User: A threonine in a loop of Hypp7078, a Branchiostoma lanceolatum protein, has several side chains of my 91-residue minibinder gathered around it. How do the two proteins meet?

Target: MSSTDFYLNPLPDDFREKLRAKLQKKSVSTETGCRLWTGYIENGGRGYGSLKVPSHVEEGRVTLQVHRLAYFVEVNIRLTPSIHVSHLCGVKACVNVDHLSYEPAVVNSQRNTCFAAGQCFSHGPYRACLLLQ

Starting binder: MSREERIEVLREYLFSVYLEDEDDIADVLEQAGLDDLARQPGDPRIKERLREIAERTVEEDVDRYDPGDEHLSLLRLKDARVERIRRRFLQ

Co-folded model of the target and the binder:
């Protein structure tokens, strides 16, 4: 089951609201504004959060990265597989849409340099890193 | 936070949040390596057994819940439940 087809097809309203509620219930707020996923986290707890959900485009379930899902639920427009949903905060488990940016892979890669340096080197028309750490 | 309040938080987390629907049931069974059972998430005997194990997890782990580090506490509780399902579900 491919996540690509999932994101190419906007969510029906009822399913969108079910997913919004699930994302909210399975995460917790923090003082930095990050909202941290409390479900399955890859790489022994240091990677991205994931969730298996029913597909609205074909029978079966699909495993999705929760930050990309959270962004999709918020905007509900098709997402191109080559465009990333990046964390402005650098916190992989964060699902707060205000900390997420839909952007090209090169911009996403630039952010890794910013987080390592503790300084945002700017990203053209895309938002600055939040540097909450 | 009183011990009673911690119990209620953990119960809400394990019962309402992570066993809310059949997709949640299938997911936790797959994490525990019970893939054949995960294909039948609507079986009330499976749901009942998962609730029994969740009650035990709350009882056994409530004193390890740290409200000052909620995210890590909840992740550890979730992992403890999966481990208990893996060991105990078929007993």
């Amino acid at each position: 089951m491919s996540s690509t087809d999932f994101y190419l097809n906007p969510l029906p309203d009822d399913f969108r609201e079910k997913l919004r509620a699930k994302l909210q219930k399975k995460s917790v707020s923090t003082e930095t504004g990050c909202r941290l996923w409390t479900g399955y986290i890859e790489n022994g707890g240091r990677g991205y959060g994931s969730l298996k959900v029913p597909s609205h485009v074909e029978e079966g379930r699909v495993t999705l990265q929760v930050h990309r899902l959270a962004y999709f639920v918020e905007v509900n427009i098709r997402l191109t597989p080559s465009i990333h949903v990046s964390h402005l905060c650098g916190v992989k488990a964060c699902v707060n849409v205000d900390h997420l940016s839909y952007e090209p892979a090169v911009v996403n890669s630039q952010r890794n340099t910013c987080f390592a340096a503790g300084q945002c080197f700017s990203h053209g028309p895309y938002r600055a890193c939040l540097l909450l750490q | 936070m009183s011990r009673e309040e911690r119990i209620e938080v953990l119960r809400e987390y394990l019962f309402s949040v992570y066993l809310e629907d059949e997709d949640d049931i299938a997911d936790v069974l797959e994490q525990a390596g019970l893939d054949d059972l995960a294909r039948q998430p609507g079986d009330p005997r499976i749901k009942e057994r998962l609730r029994e194990i969740a009650e035990r997890t709350v009882e056994e782990d409530v004193d390890r819940y740290d409200p000052g580090d909620e995210h890590l506490s909840l992740l550890r509780l979730k992992d403890a439940r999966v481990e208990r399902i893996r060991r105990r579900f078929l007993q």

Advisor: Structures and outcomes here are all computed, with nothing measured in a lab. That threonine is target T38, contacted by the binder's helices 1 and 5. Acidic binder residues in and just before helix 2 pair with target K22, K25, K26 and K52. This design is our reference until a mutant beats it.

User: Binder Y18 hydrogen-bonds to target T38 and G39, D27 grazes target K52, and H71 contacts target V28, L36, W37 and T38. So if I introduce Y18N, D27Y and H71Y, does binding go down?

Advisor: Yes, predicted binding drops sharply. No reliable pose emerges, so the contacts cannot explain why.

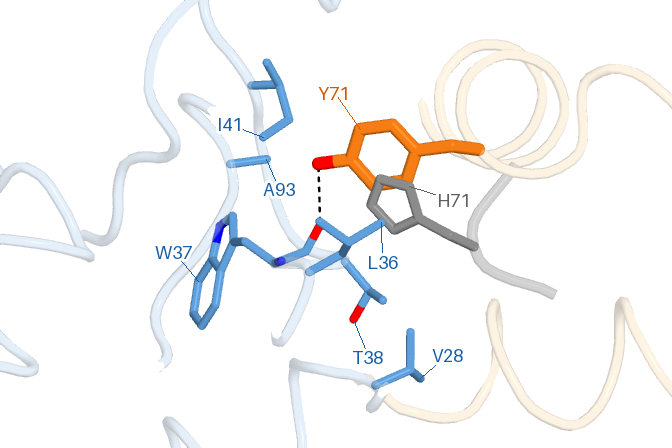
H71Y near target V28, L36, W37 and T38, with the old side chain gray, the new one orange and target residues blue. Dashes in these pictures mark polar contacts in a single prediction; the text follows the consensus of the predictions, so the two can differ.

User: Binder D24 forms salt bridges with target K22 and K26, while L74 rests on target T38. Do D24Y and L74M compromise binding relative to the reference?

Advisor: Yes, severely, in the prediction. The binder's placement becomes uncertain. Removing an acid between lysines is a plausible cause, though L74M may contribute.

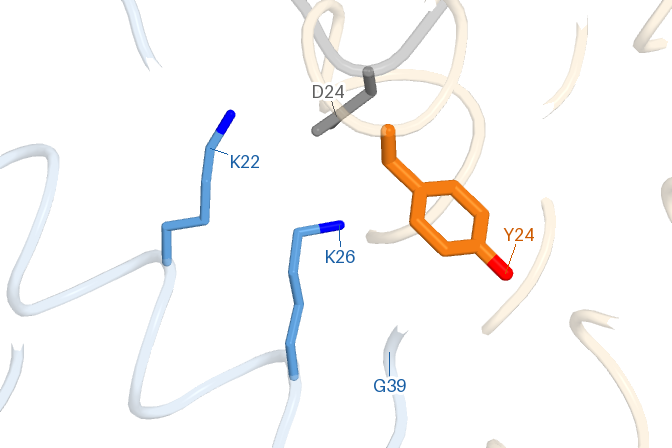
D24Y, overlaid on the reference pose, near target K22 and K26.

User: Binder E30 pairs with target K52, and R81 in helix 5 makes no lasting contact. What happens to binding when the binder carries E30D and R81F?

Advisor: Predicted binding improves greatly, making this mutant the reference. D30 keeps the salt bridge, and F81 stays off the target. Binder S16 and D24 gain bonds to target K25, and D27 to the target's K52 backbone. The shorter acid may let helix 2 settle closer, but neither swap is isolated.

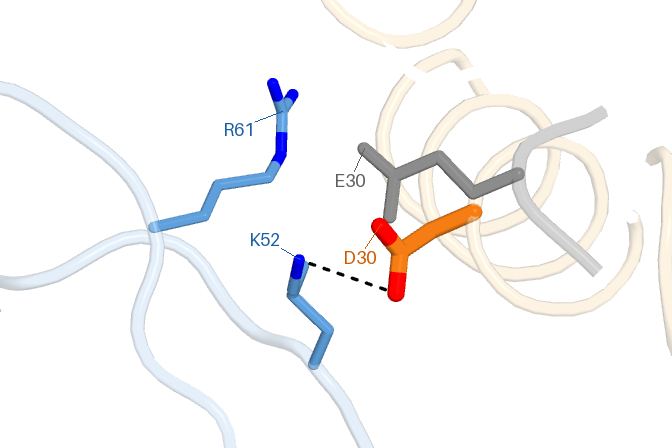
E30D beside target K52 and R61.

User: Binder D21 pairs with target K18 and K22, D30 with target K52, and K78 bonds to the target's G39 backbone. Would you expect D21H, D30M and K78M to loosen the hold?

Advisor: Yes, the modelled hold loosens greatly, leaving no dependable pose. Losing two acids that face lysines probably contributes.

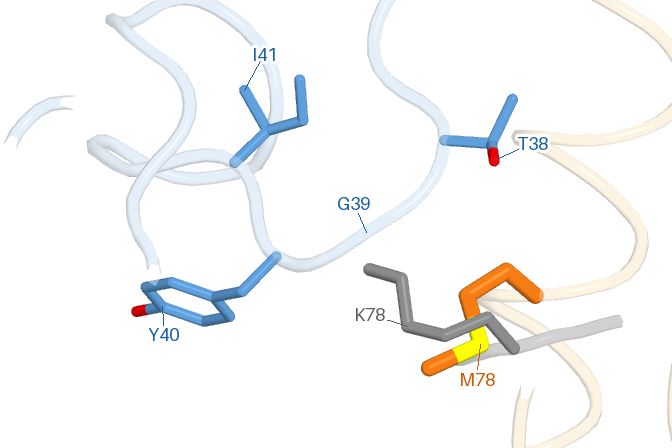
K78M beside target T38, G39 and Y40.

User: Binder D24 now bridges target K22, K25 and K26, and L74 still touches target T38. Give a verdict on D24S with L74R: tighter, looser or the same?

Advisor: Much looser, as predicted. S24 makes only a hydrogen bond to target K22, while R74 lies against target V28 and T38. A neutral hydroxyl probably cannot replace a carboxylate among lysines.

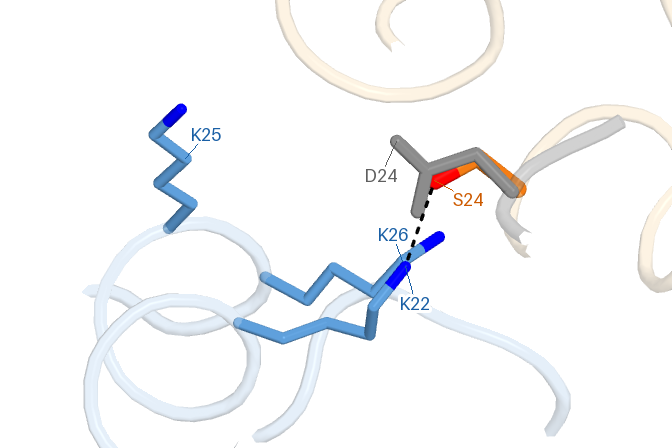
D24S among target K22, K25 and K26.

User: Binder Y13 hydrogen-bonds to target T38, and K78 to target G39. Is binding better after Y13R and K78Q, or not?

Advisor: It is predicted to be far worse. Both bonds survive, R13 reaches the target's K25 backbone, and Q78 touches target Y40. However, binder S16, Y18 and D21 lose polar contacts, suggesting a shifted fit, perhaps from placing arginine near lysines.

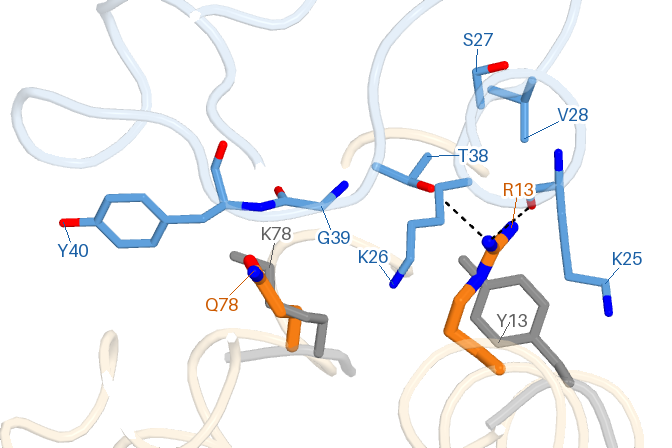
K78Q and Y13R with target K25, T38, G39 and Y40.

User: Binder D27 bonds to the target's K52 backbone, and L75 leans on target T38. If I introduce D27L and L75R, does binding go down?

Advisor: Yes, computed binding falls steeply, with no trustworthy pose. Leucine's side chain cannot hydrogen-bond, and arginine brings charge to a packing position; either could be responsible.

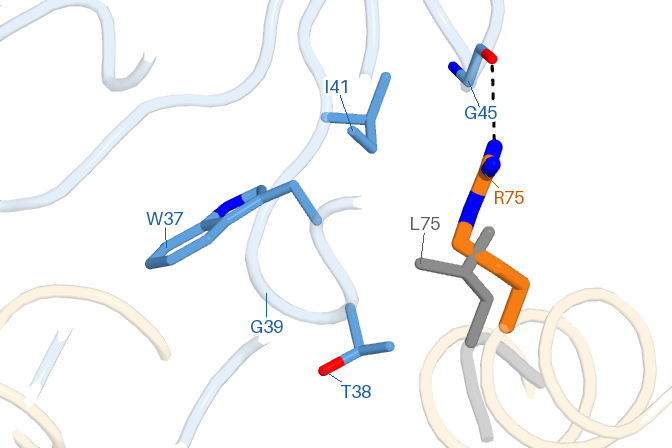
L75R near target T38 and I41.

User: Binder D23 pairs with target K18 and R61 and touches target P54, while L75 meets target T38. Do D23N and L75F compromise binding?

Advisor: Yes, the predicted loss is large. N23 trades its salt bridges for hydrogen bonds to target K52 and R61, and F75 adds target I41. Binder D24 loses its bridges to target K25 and K26, which may outweigh those gains.

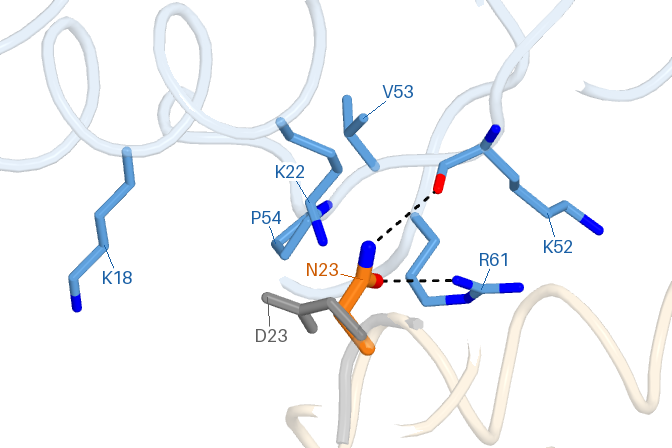
D23N near target K18, K52, P54 and R61.

User: In helix 2, binder D27 holds the target's K52 backbone and Q31 lies against target Y40. What happens with D27N and Q31E?

Advisor: Binding is predicted to improve, and this mutant becomes the reference. N27 keeps the backbone bond and also nestles against target K52; E31 stays on target Y40. An amide may suit that backbone while E31 preserves the overall charge, though their effects cannot be separated.

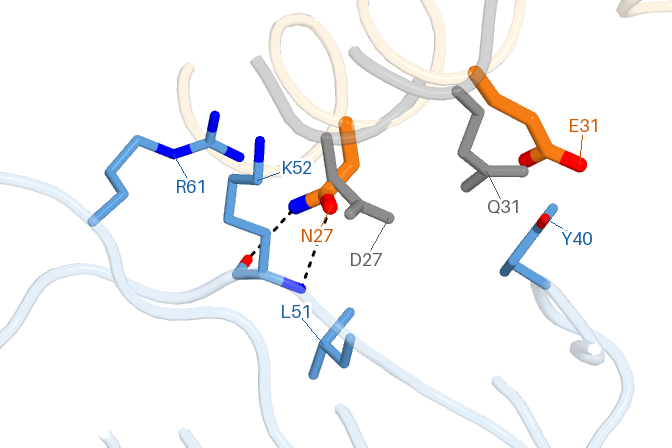
D27N and Q31E beside target Y40 and K52.

User: Binder E20, in a loop, pairs with target K25, and D30 with target K52 and R61. Would you expect E20P and D30P to loosen the hold?

Advisor: Yes, it is expected to loosen considerably. Neither proline keeps a steady contact. The missing salt bridges probably matter, and P30 may also distort helix 2.

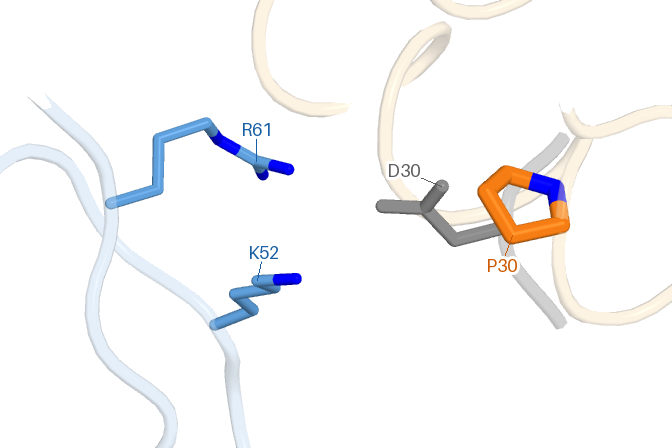
D30P near target K52 and R61.

User: Binder V17 sits against target K25 and K26, A26 brushes target R61, and K78 touches target G39. What is your verdict on V17W, A26E and K78T?

Advisor: Far looser, by prediction. W17 extends to target T38 and E26 pairs with target R61, while T78 leaves target G39. The contacts don't clearly explain the loss, though threonine may be too short here.

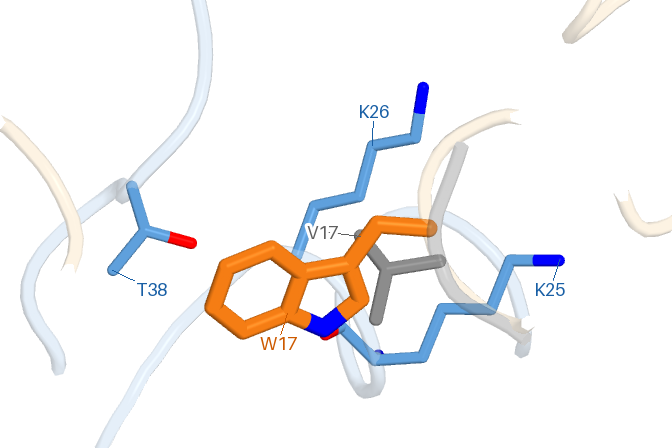
V17W against target K25, K26 and T38.

User: Binder D23 pairs with target K18 and touches target P54, loop residue Q40 has no stable partner, and K78 meets target G39. Is binding better after D23L, Q40R and K78R?

Advisor: Better, yes, in the prediction, so all three swaps enter the reference. L23 covers target V53 and P54, R78 spans target G39 and Y40, and R40 remains unengaged. Leucine plausibly suits that nonpolar patch, but cannot take sole credit.

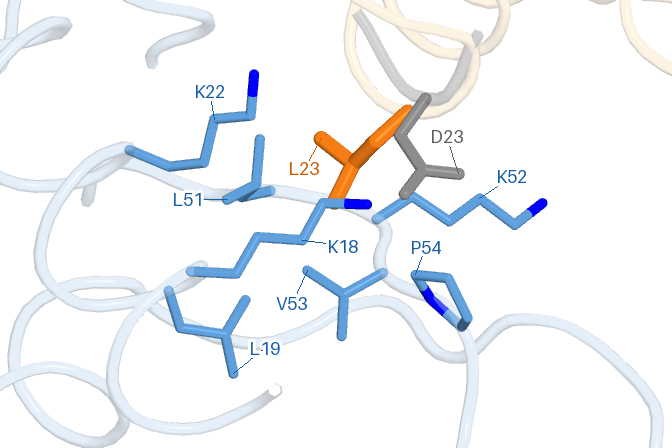
D23L near target K18, V53 and P54.

User: Binder E20 pairs with target K22 and K25, and L23 covers target V53 and P54. H71 touches target V28 and L36 and bonds to the target's W37 backbone. If I introduce E20D, L23W and H71R, does binding go down?

Advisor: Yes, modelled binding drops a long way. D20 loses target K22, W23 spreads onto target F15, K18, L19 and K22, and R71 keeps histidine's contacts. Binder V17 and Y18 lose hydrogen bonds, so the bulky ring may be displacing helix 1.

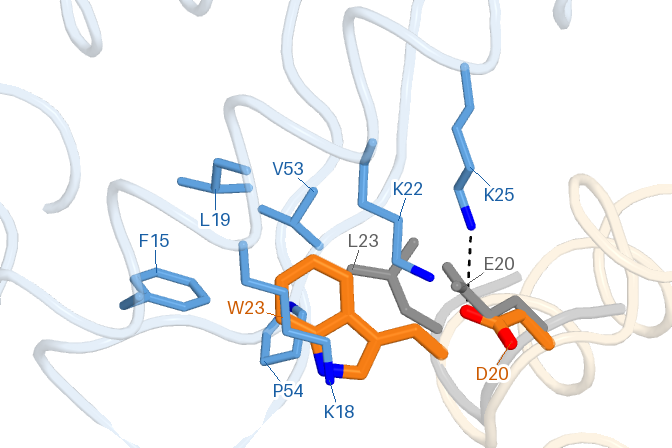
L23W and E20D with target F15, L19, K22, K25 and P54.

User: Binder V17 contacts target K25 and K26, while Y18 and N27 bond to the target backbone at T38 and K52, respectively. Do V17A, Y18A and N27D compromise binding?

Advisor: Yes, predicted binding suffers heavily. A17 no longer packs against target K26, and A18 and D27 only skim the surface. The lost backbone bonds are a likely cause, although aspartate at 27 makes its bond in an earlier reference.

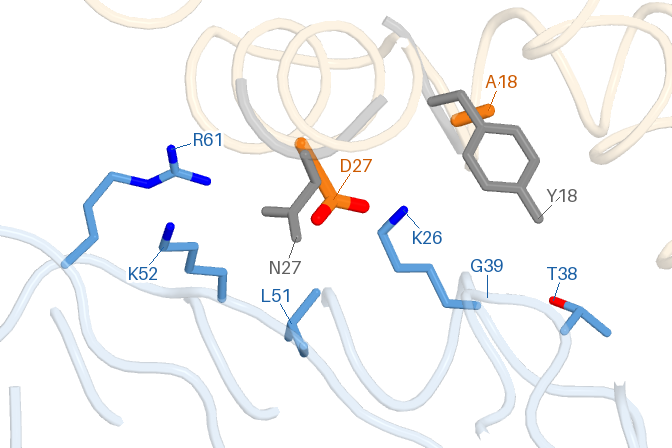
N27D and Y18A with target K26, T38 and K52.

User: Binder L23 rests on target V53 and P54, and H71 meets target V28, L36 and W37. What happens when the binder carries L23M and H71I?

Advisor: Computed binding deteriorates markedly. M23 adds target K18, L19 and K22, but I71 retains only target V28. Isoleucine's side chain cannot bond to the target's W37 backbone, which may explain the loss, as may the longer residue at 23.

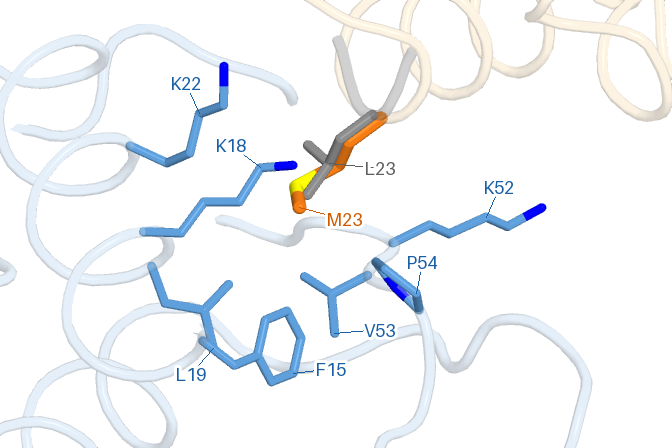
L23M near target L19, K22, V53 and P54.

User: Binder H71 has those same partners, and R78 lies across target G39 and Y40. Would you expect H71R and R78K to loosen the hold?

Advisor: No, the predicted hold is about unchanged, and the reference stays. R71 preserves the packing and backbone bond, while K78 gives up target Y40. This suggests that E20D or L23W, more than H71R, harms the earlier mutant combining them.

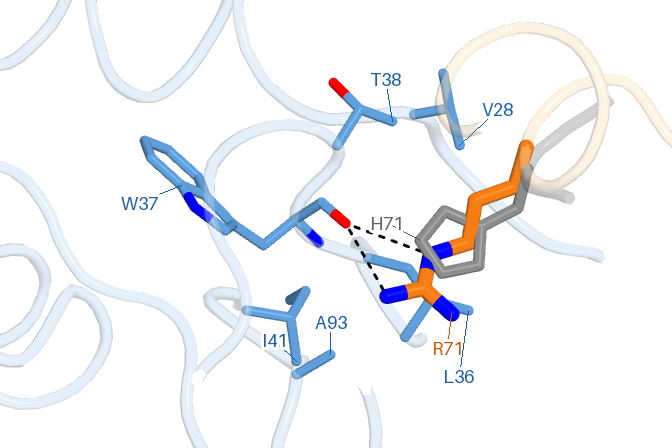
H71R beside target V28, L36 and W37.

User: Binder D24 bridges target K22 and K26, and D30 pairs with target R61. Give a verdict on D24E and D30Y: tighter, looser or the same?

Advisor: Much looser, as modelled. E24 keeps its bridges, but Y30 merely leans on target R61, and binder V17, Y18 and E20 lose polar contacts. Either the extra length at 24 or the missing charge at 30 could be to blame.

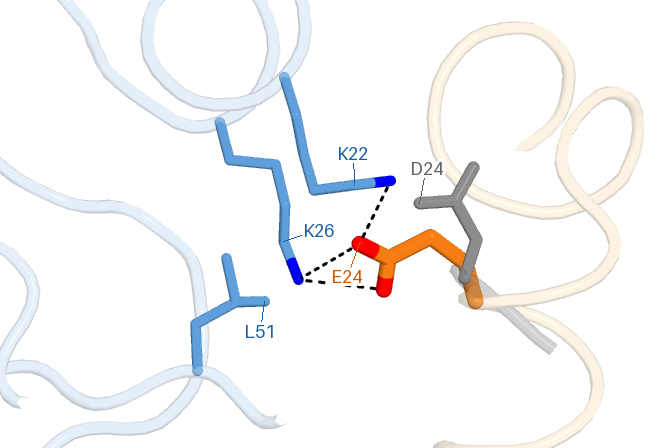
D24E beside target K22 and K26.

User: Which design comes out best, and what does this target want from a binder?

Advisor: The best carries D23L, D27N, E30D, Q31E, Q40R, K78R and R81F. It has a confidently modelled interface and is predicted to bind far better than the start.

Its sequence: MSREERIEVLREYLFSVYLEDELDIANVLDEAGLDDLARRPGDPRIKERLREIAERTVEEDVDRYDPGDEHLSLLRLRDAFVERIRRRFLQ

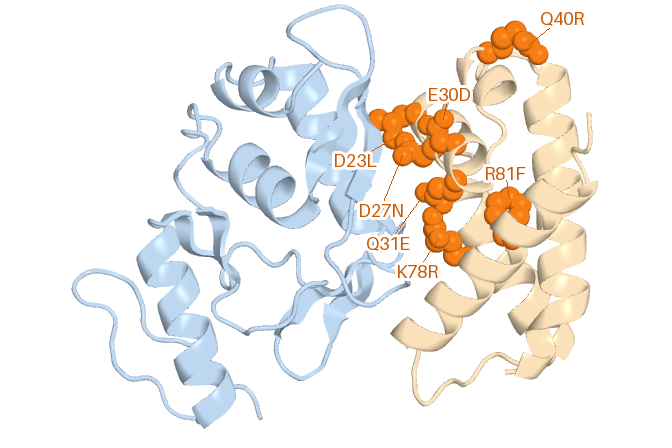
The final complex, with the target pale blue, the binder pale orange and side chains that differ from the start as orange spheres.

The predictions favor acids at binder 20, 21 and 24 facing the target's lysine-rich helix, especially aspartate at 24, and another at 30 near target R61. They favor leucine at 23 against target V53 and P54. They also favor side chains that hydrogen-bond to the target backbone: tyrosine at 18, asparagine at 27, and histidine or arginine at 71. Binder Y13, L74 and L75 surround target T38, and a long arginine or lysine at 78 reaches target G39.

They disfavor removing those acids, proline in helix 2, tryptophan at 17 or 23, and arginine in place of the helix 5 leucines. Extra contacts often accompany worse predicted binding when existing ones are lost. Because every mutant combines swaps, each single-position preference remains an inference.